User: What is the target in this pair of sequences?

Target: TLEFLENHGKNILLSNGNRTATRVASYNQGIVVINQPLVPQLLVQVRIDFLNRQWTSSLVLGVITCAPERLNFPASACALKRAAWLLRGRGVFHNGLKICEKFGPNLDTCPEGTILGLRLDSSGGLHLHVNGVDQGVAVPDVPQPCHALVDLYGQCEQVTIVNP

Starting minibinder: ERSDAWRLFFEARRIIERGGDPEEALKKAKEAFELFIKEGHLEFAAWTAVVIVELLKKLGKDPEEIKKWIEIAIELAEKAGDKWLVELARKLEKE

Predicted structure:
Amino acid sequence: TLEFLENHGKNILLSNGNRTATRVASYNQGIVVINQPLVPQLLVQVRIDFLNRQWTSSLVLGVITCAPERLNFPASACALKRAAWLLRGRGVFHNGLKICEKFGPNLDTCPEGTILGLRLDSSGGLHLHVNGVDQGVAVPDVPQPCHALVDLYGQCEQVTIVNP
Amino acid sequence: ERSDAWRLFFEARRIIERGGDPEEALKKAKEAFELFIKEGHLEFAAWTAVVIVELLKKLGKDPEEIKKWIEIAIELAEKAGDKWLVELARKLEKE
Repeated sequence: TLEFLENHGKNILLSNGNRTATRVASYNQGIVVINQPLVPQLLVQVRIDFLNRQWTSSLVLGVITCAPERLNFPASACALKRAAWLLRGRGVFHNGLKICEKFGPNLDTCPEGTILGLRLDSSGGLHLHVNGVDQGVAVPDVPQPCHALVDLYGQCEQVTIVNP
Repeated sequence: ERSDAWRLFFEARRIIERGGDPEEALKKAKEAFELFIKEGHLEFAAWTAVVIVELLKKLGKDPEEIKKWIEIAIELAEKAGDKWLVELARKLEKE
């Protein structure tokens, strides 16, 4: 069963059998990681439950390729300088560097109720899904094993893992 | 599932963040607390109690009331097994 790992950002509380993550303070310290590595047949999906539009930036999605169970997370995912590929706004970032200016939809504008998904294809390509629709390959060759990551940043106050 | 308790909690947080009326925020935080208790969500109730302490301090309320809520937060955090939250709540005692 997909769950968020107990090792997470300091401002996160887990609920709903560790399938719901809530950022209860501030705007950061909201990194969560899915407990199982991505494999080609696995679609990891989260629904945005609560947003606060006071902030201009919203959640970050992505993957990390290092072991997540005892990793010390920085305040935000964008500060990850190793082993990270991230979708932020419209951009794709690798280890803190923007590698694609515009990919897919703008995550900063996704409303409450949006279901965002991540999966690997058979070639190691990382796909973003939005409300069940494949947006294509964001990252062409992600090293395995990797784990899906969500940073409940800024606007994003709560997400829940949902079954495809 | 969206929760009335989380909705009330976030309404209180938004009032605090925007510099609104702390009495209004306190009312909503106490309502969220009661719902979290009723639903058996001790860790969330403990976190909410921490928010209540901060609001009581901002409002200049009776130190005995503040101490009571700190003790509530510690007890609930301990029952929930959340070591970080226990540490956070105990830090409030020293202020």

Reply: The target is a portion of human Neuralized-like protein 4 (NEURL4), paired with a helical binder of 95 residues. All the structures and binding outcomes discussed here are computed, not measured.

User: Where does the binder sit?

Reply: On a surface of strands and loops, where the target's hydrophobic L13, V24 and F50 lie among polar residues such as S15, T22 and N52 and the acidic E112 and E157. In the starting model, W6, F9 and F10 of the binder's first helix together cover the target's T22, V24 and F50, while E43, F44 and W47 of its third helix gather around target L13. Binder R2 and R14 form salt bridges with E112 and E157, respectively. Each variant is compared with the baseline, meaning the best design so far.

User: Would H41Q leave the binder binding any differently from the starting design?

Reply: Yes, it is predicted to bind more weakly. Binder H41 lies in a loop and has no consistent contact with the target. With glutamine there, the binder cannot be placed reliably, so the contacts do not explain the loss. The starting design remains the baseline.

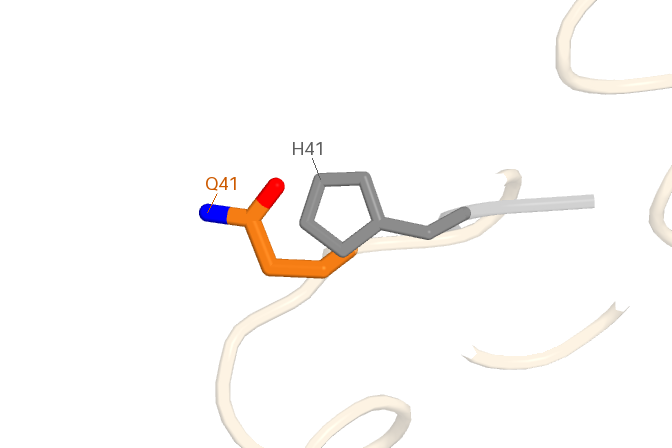
Binder substitution H41Q is shown with the old side chain in gray and the new in orange, while target residues, blue in these close-ups, are too distant to appear. Throughout, dashed lines are the polar contacts of just the one model drawn; a bond that most other predictions lack is treated as absent in the text.

User: Does H41N reduce how well the binder holds onto the target?

Reply: No, the predicted hold becomes far firmer. The asparagine only grazes target S15, but contacts shift elsewhere. Binder R13 gains a salt bridge with target E157, although binder E17 also approaches that acid. Binder W6 leaves the target's T22 and V24 for Q158, and binder F10 loses T22. Asparagine often suits tight turns, so it may favor a loop shape that seats the helices better than histidine or the longer glutamine does. H41N joins the baseline.

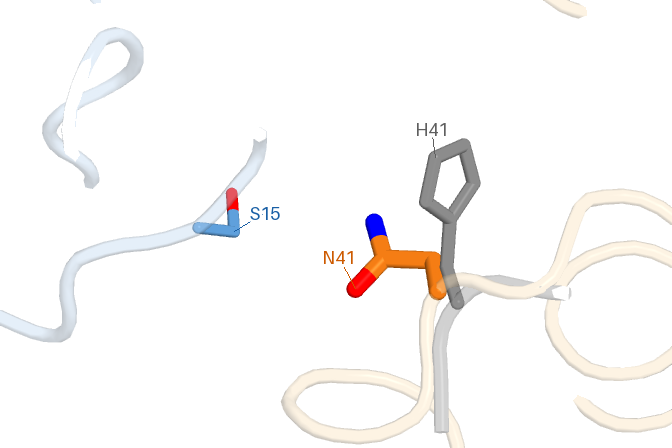
H41N is shown beside target S15, with the old binder laid onto the new pose.

User: After R2V, does binding go down?

Reply: No, it is predicted to stay level. In this baseline, R2, in the binder's opening loop, only brushes the target's R47, D49 and E112. Valine rests against target F50 instead, and that small hydrophobic contact may be worth about as much as the loose polar ones it replaces. The baseline keeps R2.

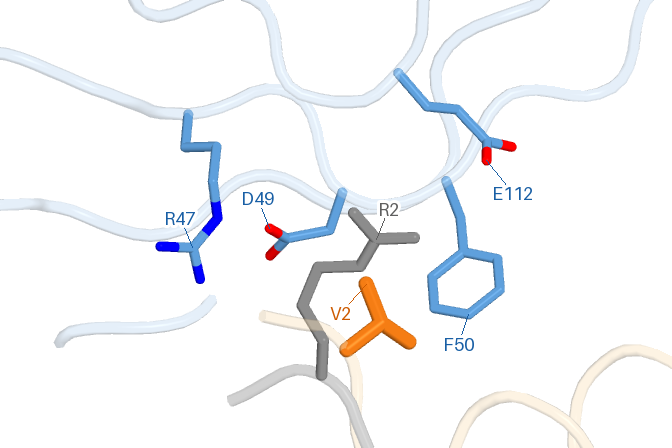
R2V is shown with target R47, D49, F50 and E112.

User: Is N41K favorable or unfavorable for binding?

Reply: Strongly unfavorable, by prediction. The binder's light touch on target S15 gives way to a complex with no dependable arrangement. Lysine, like glutamine, is longer and more flexible than asparagine, which fits the idea that this loop prefers a short polar side chain, though no contact establishes that. N41 stays.

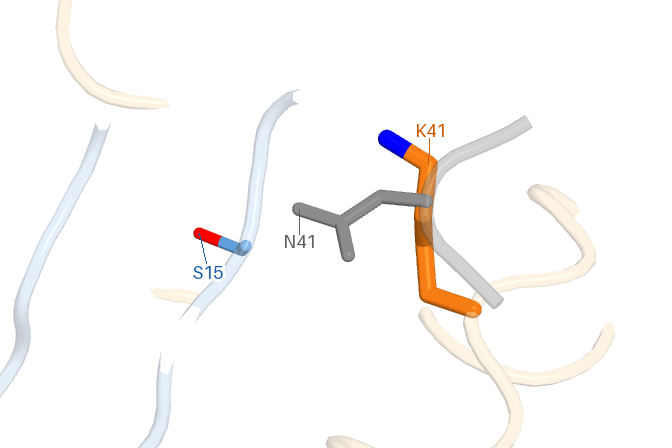
N41K is shown with target S15.

User: Is the F10M variant a stronger or weaker binder than the baseline?

Reply: Far weaker, as modelled. F10, on the binder's first helix, lies against the target's F50 and E157, and with methionine no convincing placement emerges. Methionine is also hydrophobic, so the likely loss is the broad, rigid ring that can rest against another aromatic side chain. F10 is retained.

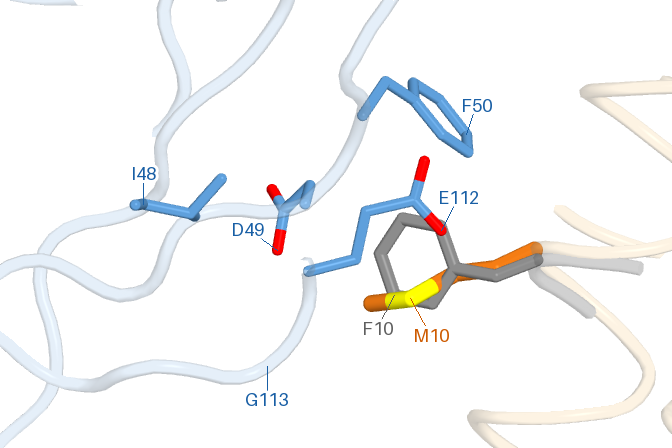
F10M is shown with target I48, D49, F50, E112 and G113, with the old binder overlaid on the new pose.

User: Would D82Q make any difference to binding?

Reply: No, essentially none is predicted. Aspartate in this binder loop skims target L13, and the longer, neutral glutamine settles against it. However, binder W47 and L85 lose their contacts with L13, and binder W6 loses target Q158. The gain and the losses may cancel, and the substitution is not carried forward.

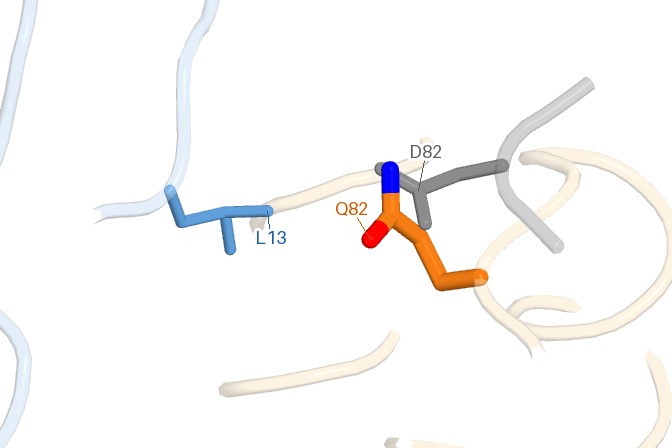
D82Q is shown with target L13.

User: Does R7L loosen the binder's hold?

Reply: No, the computed hold becomes firmer. R7, on the binder's first helix, hardly meets target F50, whereas leucine packs against the ring. A nonpolar side chain that favors helices plausibly suits this aromatic patch better than a flexible, charged one. The baseline now carries H41N and R7L.

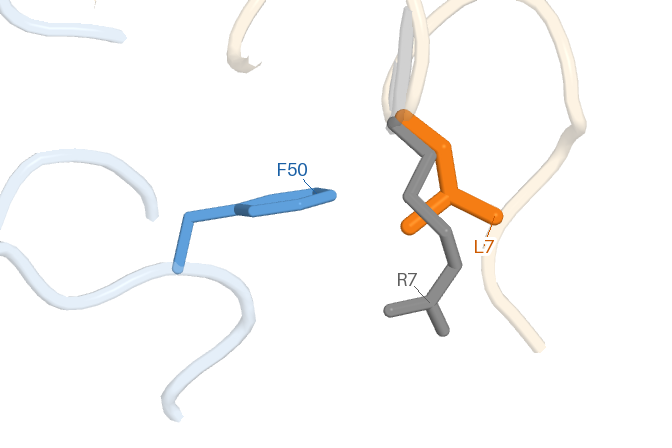
R7L is shown with target F50.

User: With R2D and W47Y together, does binding go down?

Reply: Yes, predicted binding goes down. In the current baseline, binder R2 lies against target F50 and forms a salt bridge with E112. Aspartate gives up both and puts a negative charge near target D49. On the binder's third helix, tyrosine keeps W47's contacts with the target's L13 and V24 and adds a hydrogen bond to the V24 backbone. Elsewhere, binder W84 gains contact with L13, and binder E17 loses its hydrogen bond to target N52. The charge reversal is a plausible cause, but neither substitution is tested alone. Both are set aside.

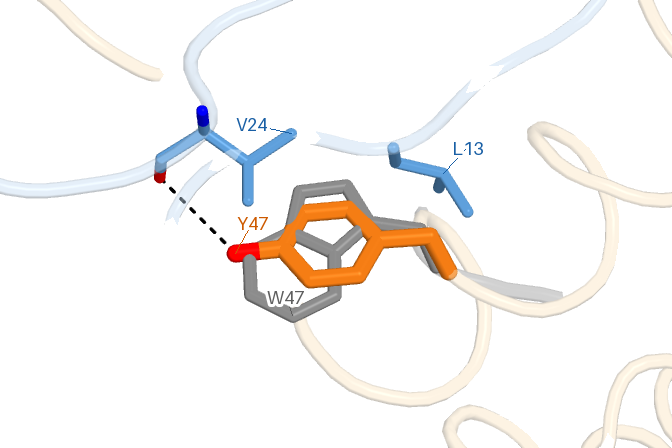
W47Y is shown with target L13 and V24.

User: Is the combination of R13H and E43L favorable or unfavorable?

Reply: Very unfavorable in the prediction. Beforehand, R13 on the binder's first helix rests on target V24 and pairs with E157, while E43 on its third helix lightly touches the target's L13, L14 and S15. Afterward, the binder's position is too uncertain to read contacts from. Histidine is shorter and mostly uncharged, so it probably cannot keep the salt bridge, but E43L may contribute too. The baseline is unchanged.

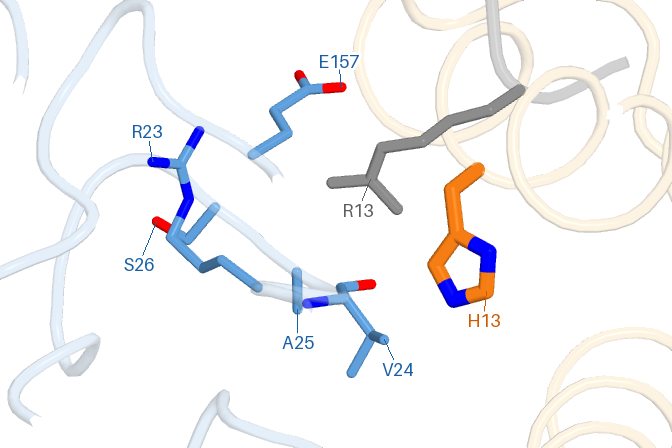
R13H is shown with target R23, V24, A25, S26 and E157.

User: Is the variant with E17N and W47D stronger or weaker than the baseline?

Reply: It is expected to be far weaker. E17, on the binder's first helix, hydrogen bonds to target N52 while sitting near the like-charged E157, and binder W47 covers the target's L13 and V24. The variant has no trustworthy bound arrangement. A small, charged aspartate should be a poor partner for those hydrophobic residues, although its effect cannot be separated from that of E17N. Neither is kept.

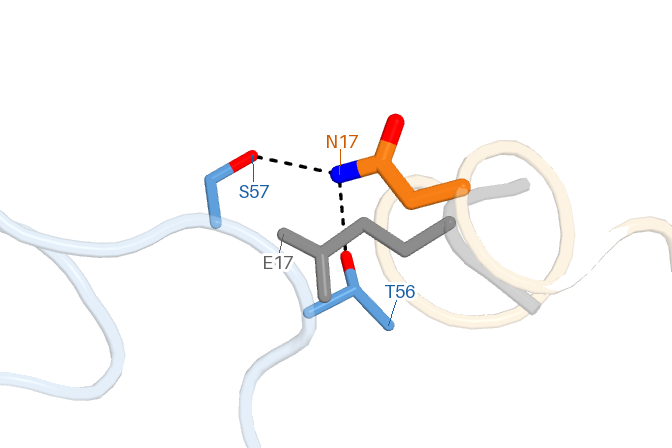
E17N is shown with target T56 and S57, with the old binder superimposed on the new pose.

User: Would W6F with W47F leave the binder binding any differently?

Reply: Yes, it is predicted to bind more strongly. Each phenylalanine keeps the target partners of the tryptophan it replaces: F50 and Q158 for binder position 6, and L13 and V24 for position 47. Binder E17 loses its hydrogen bond to target N52. The smaller rings may fit more comfortably, but the contacts do not explain the gain or show which substitution supplies it. Both enter the baseline.

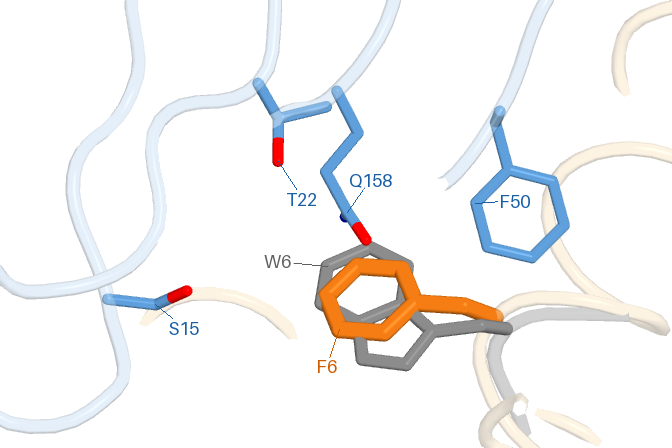
W6F is shown with target S15, T22, F50 and Q158.

User: Does W84M reduce the binder's grip on the target?

Reply: Yes, the modelled grip is reduced. W84, on the binder's fifth helix, presses against target L13, while methionine only grazes I12 and L13. Binder F6 also loses target Q158, and binder E43 shifts from target S15 to L13. The large ring seems to cover this edge of the patch better than a slender chain does. W84 stays.

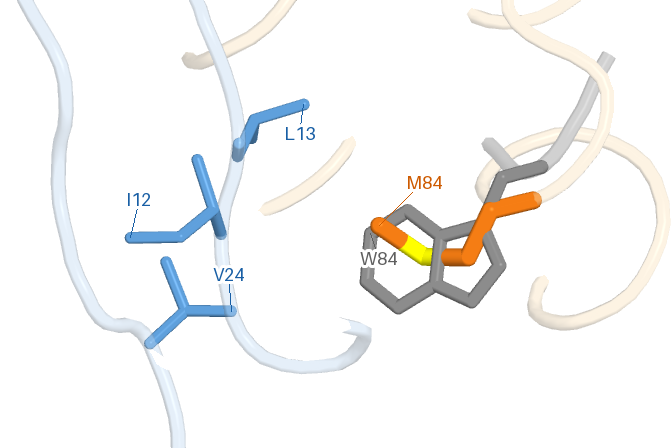
W84M is shown with target I12, L13 and V24.

User: After R13T, does binding drop?

Reply: Yes, it is predicted to drop. Binder R13 forms a salt bridge with target E157, lies against V24 and hydrogen bonds to the backbone of R23, despite that residue's nearby positive charge. The short threonine makes no lasting target contact. Binder R14 gains a hydrogen bond to the backbone of target L51, binder E43 meets L13, and binder E17 no longer sits close to E157, but these apparently do not compensate. Arginine's reach and charge probably matter, which also fits the variant containing R13H. The baseline keeps R13.

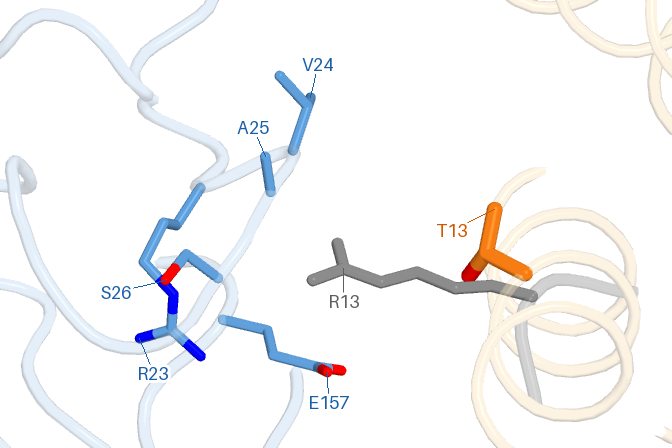
R13T is shown with target R23, V24, A25, S26 and E157.

User: Is E43V favorable or unfavorable for binding?

Reply: Neither; it looks neutral in the prediction. The binder's glutamate lies against target S15, whereas valine meets L13. Binder R13 moves its hydrogen bond from the backbone of target R23 to that of V24, leaving R23's positive charge behind, and binder F6 loses target Q158. This looks like an even trade, and E43 remains.

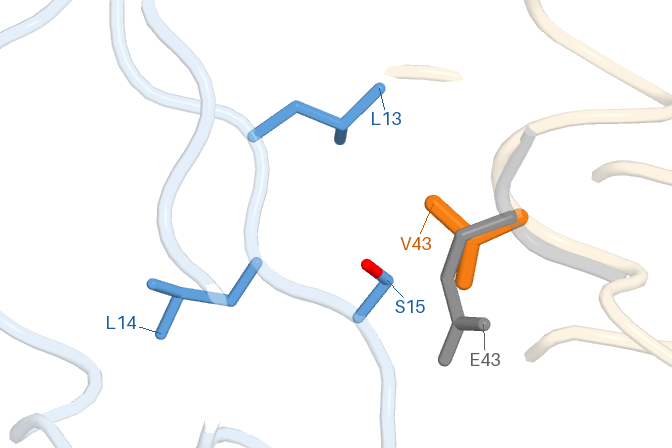
E43V is shown with target L13, L14 and S15.

User: Which design is best overall?

Reply: The one carrying W6F, R7L, H41N and W47F. It is predicted to bind far better than the start, and its interface is modelled with confidence.

Its sequence is: ERSDAFLLFFEARRIIERGGDPEEALKKAKEAFELFIKEGNLEFAAFTAVVIVELLKKLGKDPEEIKKWIEIAIELAEKAGDKWLVELARKLEKE

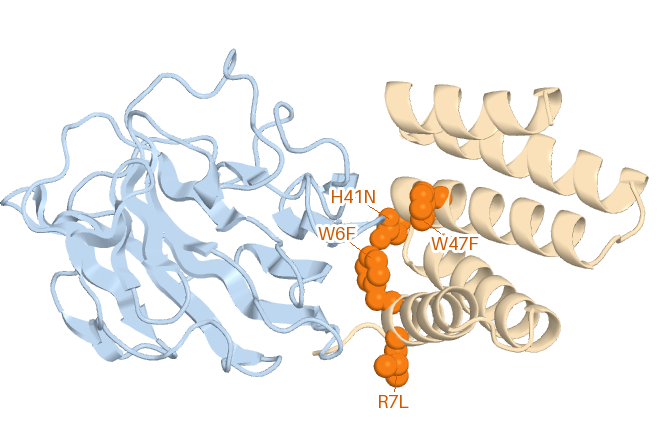
The final complex is shown with the target in pale blue, the binder in pale orange and the side chains that differ from the start as orange spheres.

User: What does this target want from a binder?

Reply: The predictions favor hydrophobic cover over two patches. Around target F50, they favor aromatic rings at binder positions 6 and 10, and leucine over arginine at 7, although L7's contact with F50 is not evident in the final model. Around the target's L13 and V24, binder F44 and F47 meet both residues, with W84 and L85 adding cover on L13. Bigger is not always better, since phenylalanines at 6 and 47, taken together, fare better than tryptophans.

The favored design also answers the target's acids with arginines: binder R13 and R14 pair with E157, and R2 with E112. Of these, R13 has the clearest support. In the binder's loop, asparagine is the preferred residue at 41, despite making little contact. Positions 2, 43 and 82 look more tolerant, accepting valine, valine and glutamine, respectively.

The predictions argue against methionine in place of the rings at 10 and 84, a short side chain at 13, and glutamine or lysine at 41. On the less certain evidence of paired substitutions, they also disfavor an acid at binder position 2, near target D49, or at 47, facing the target's L13 and V24.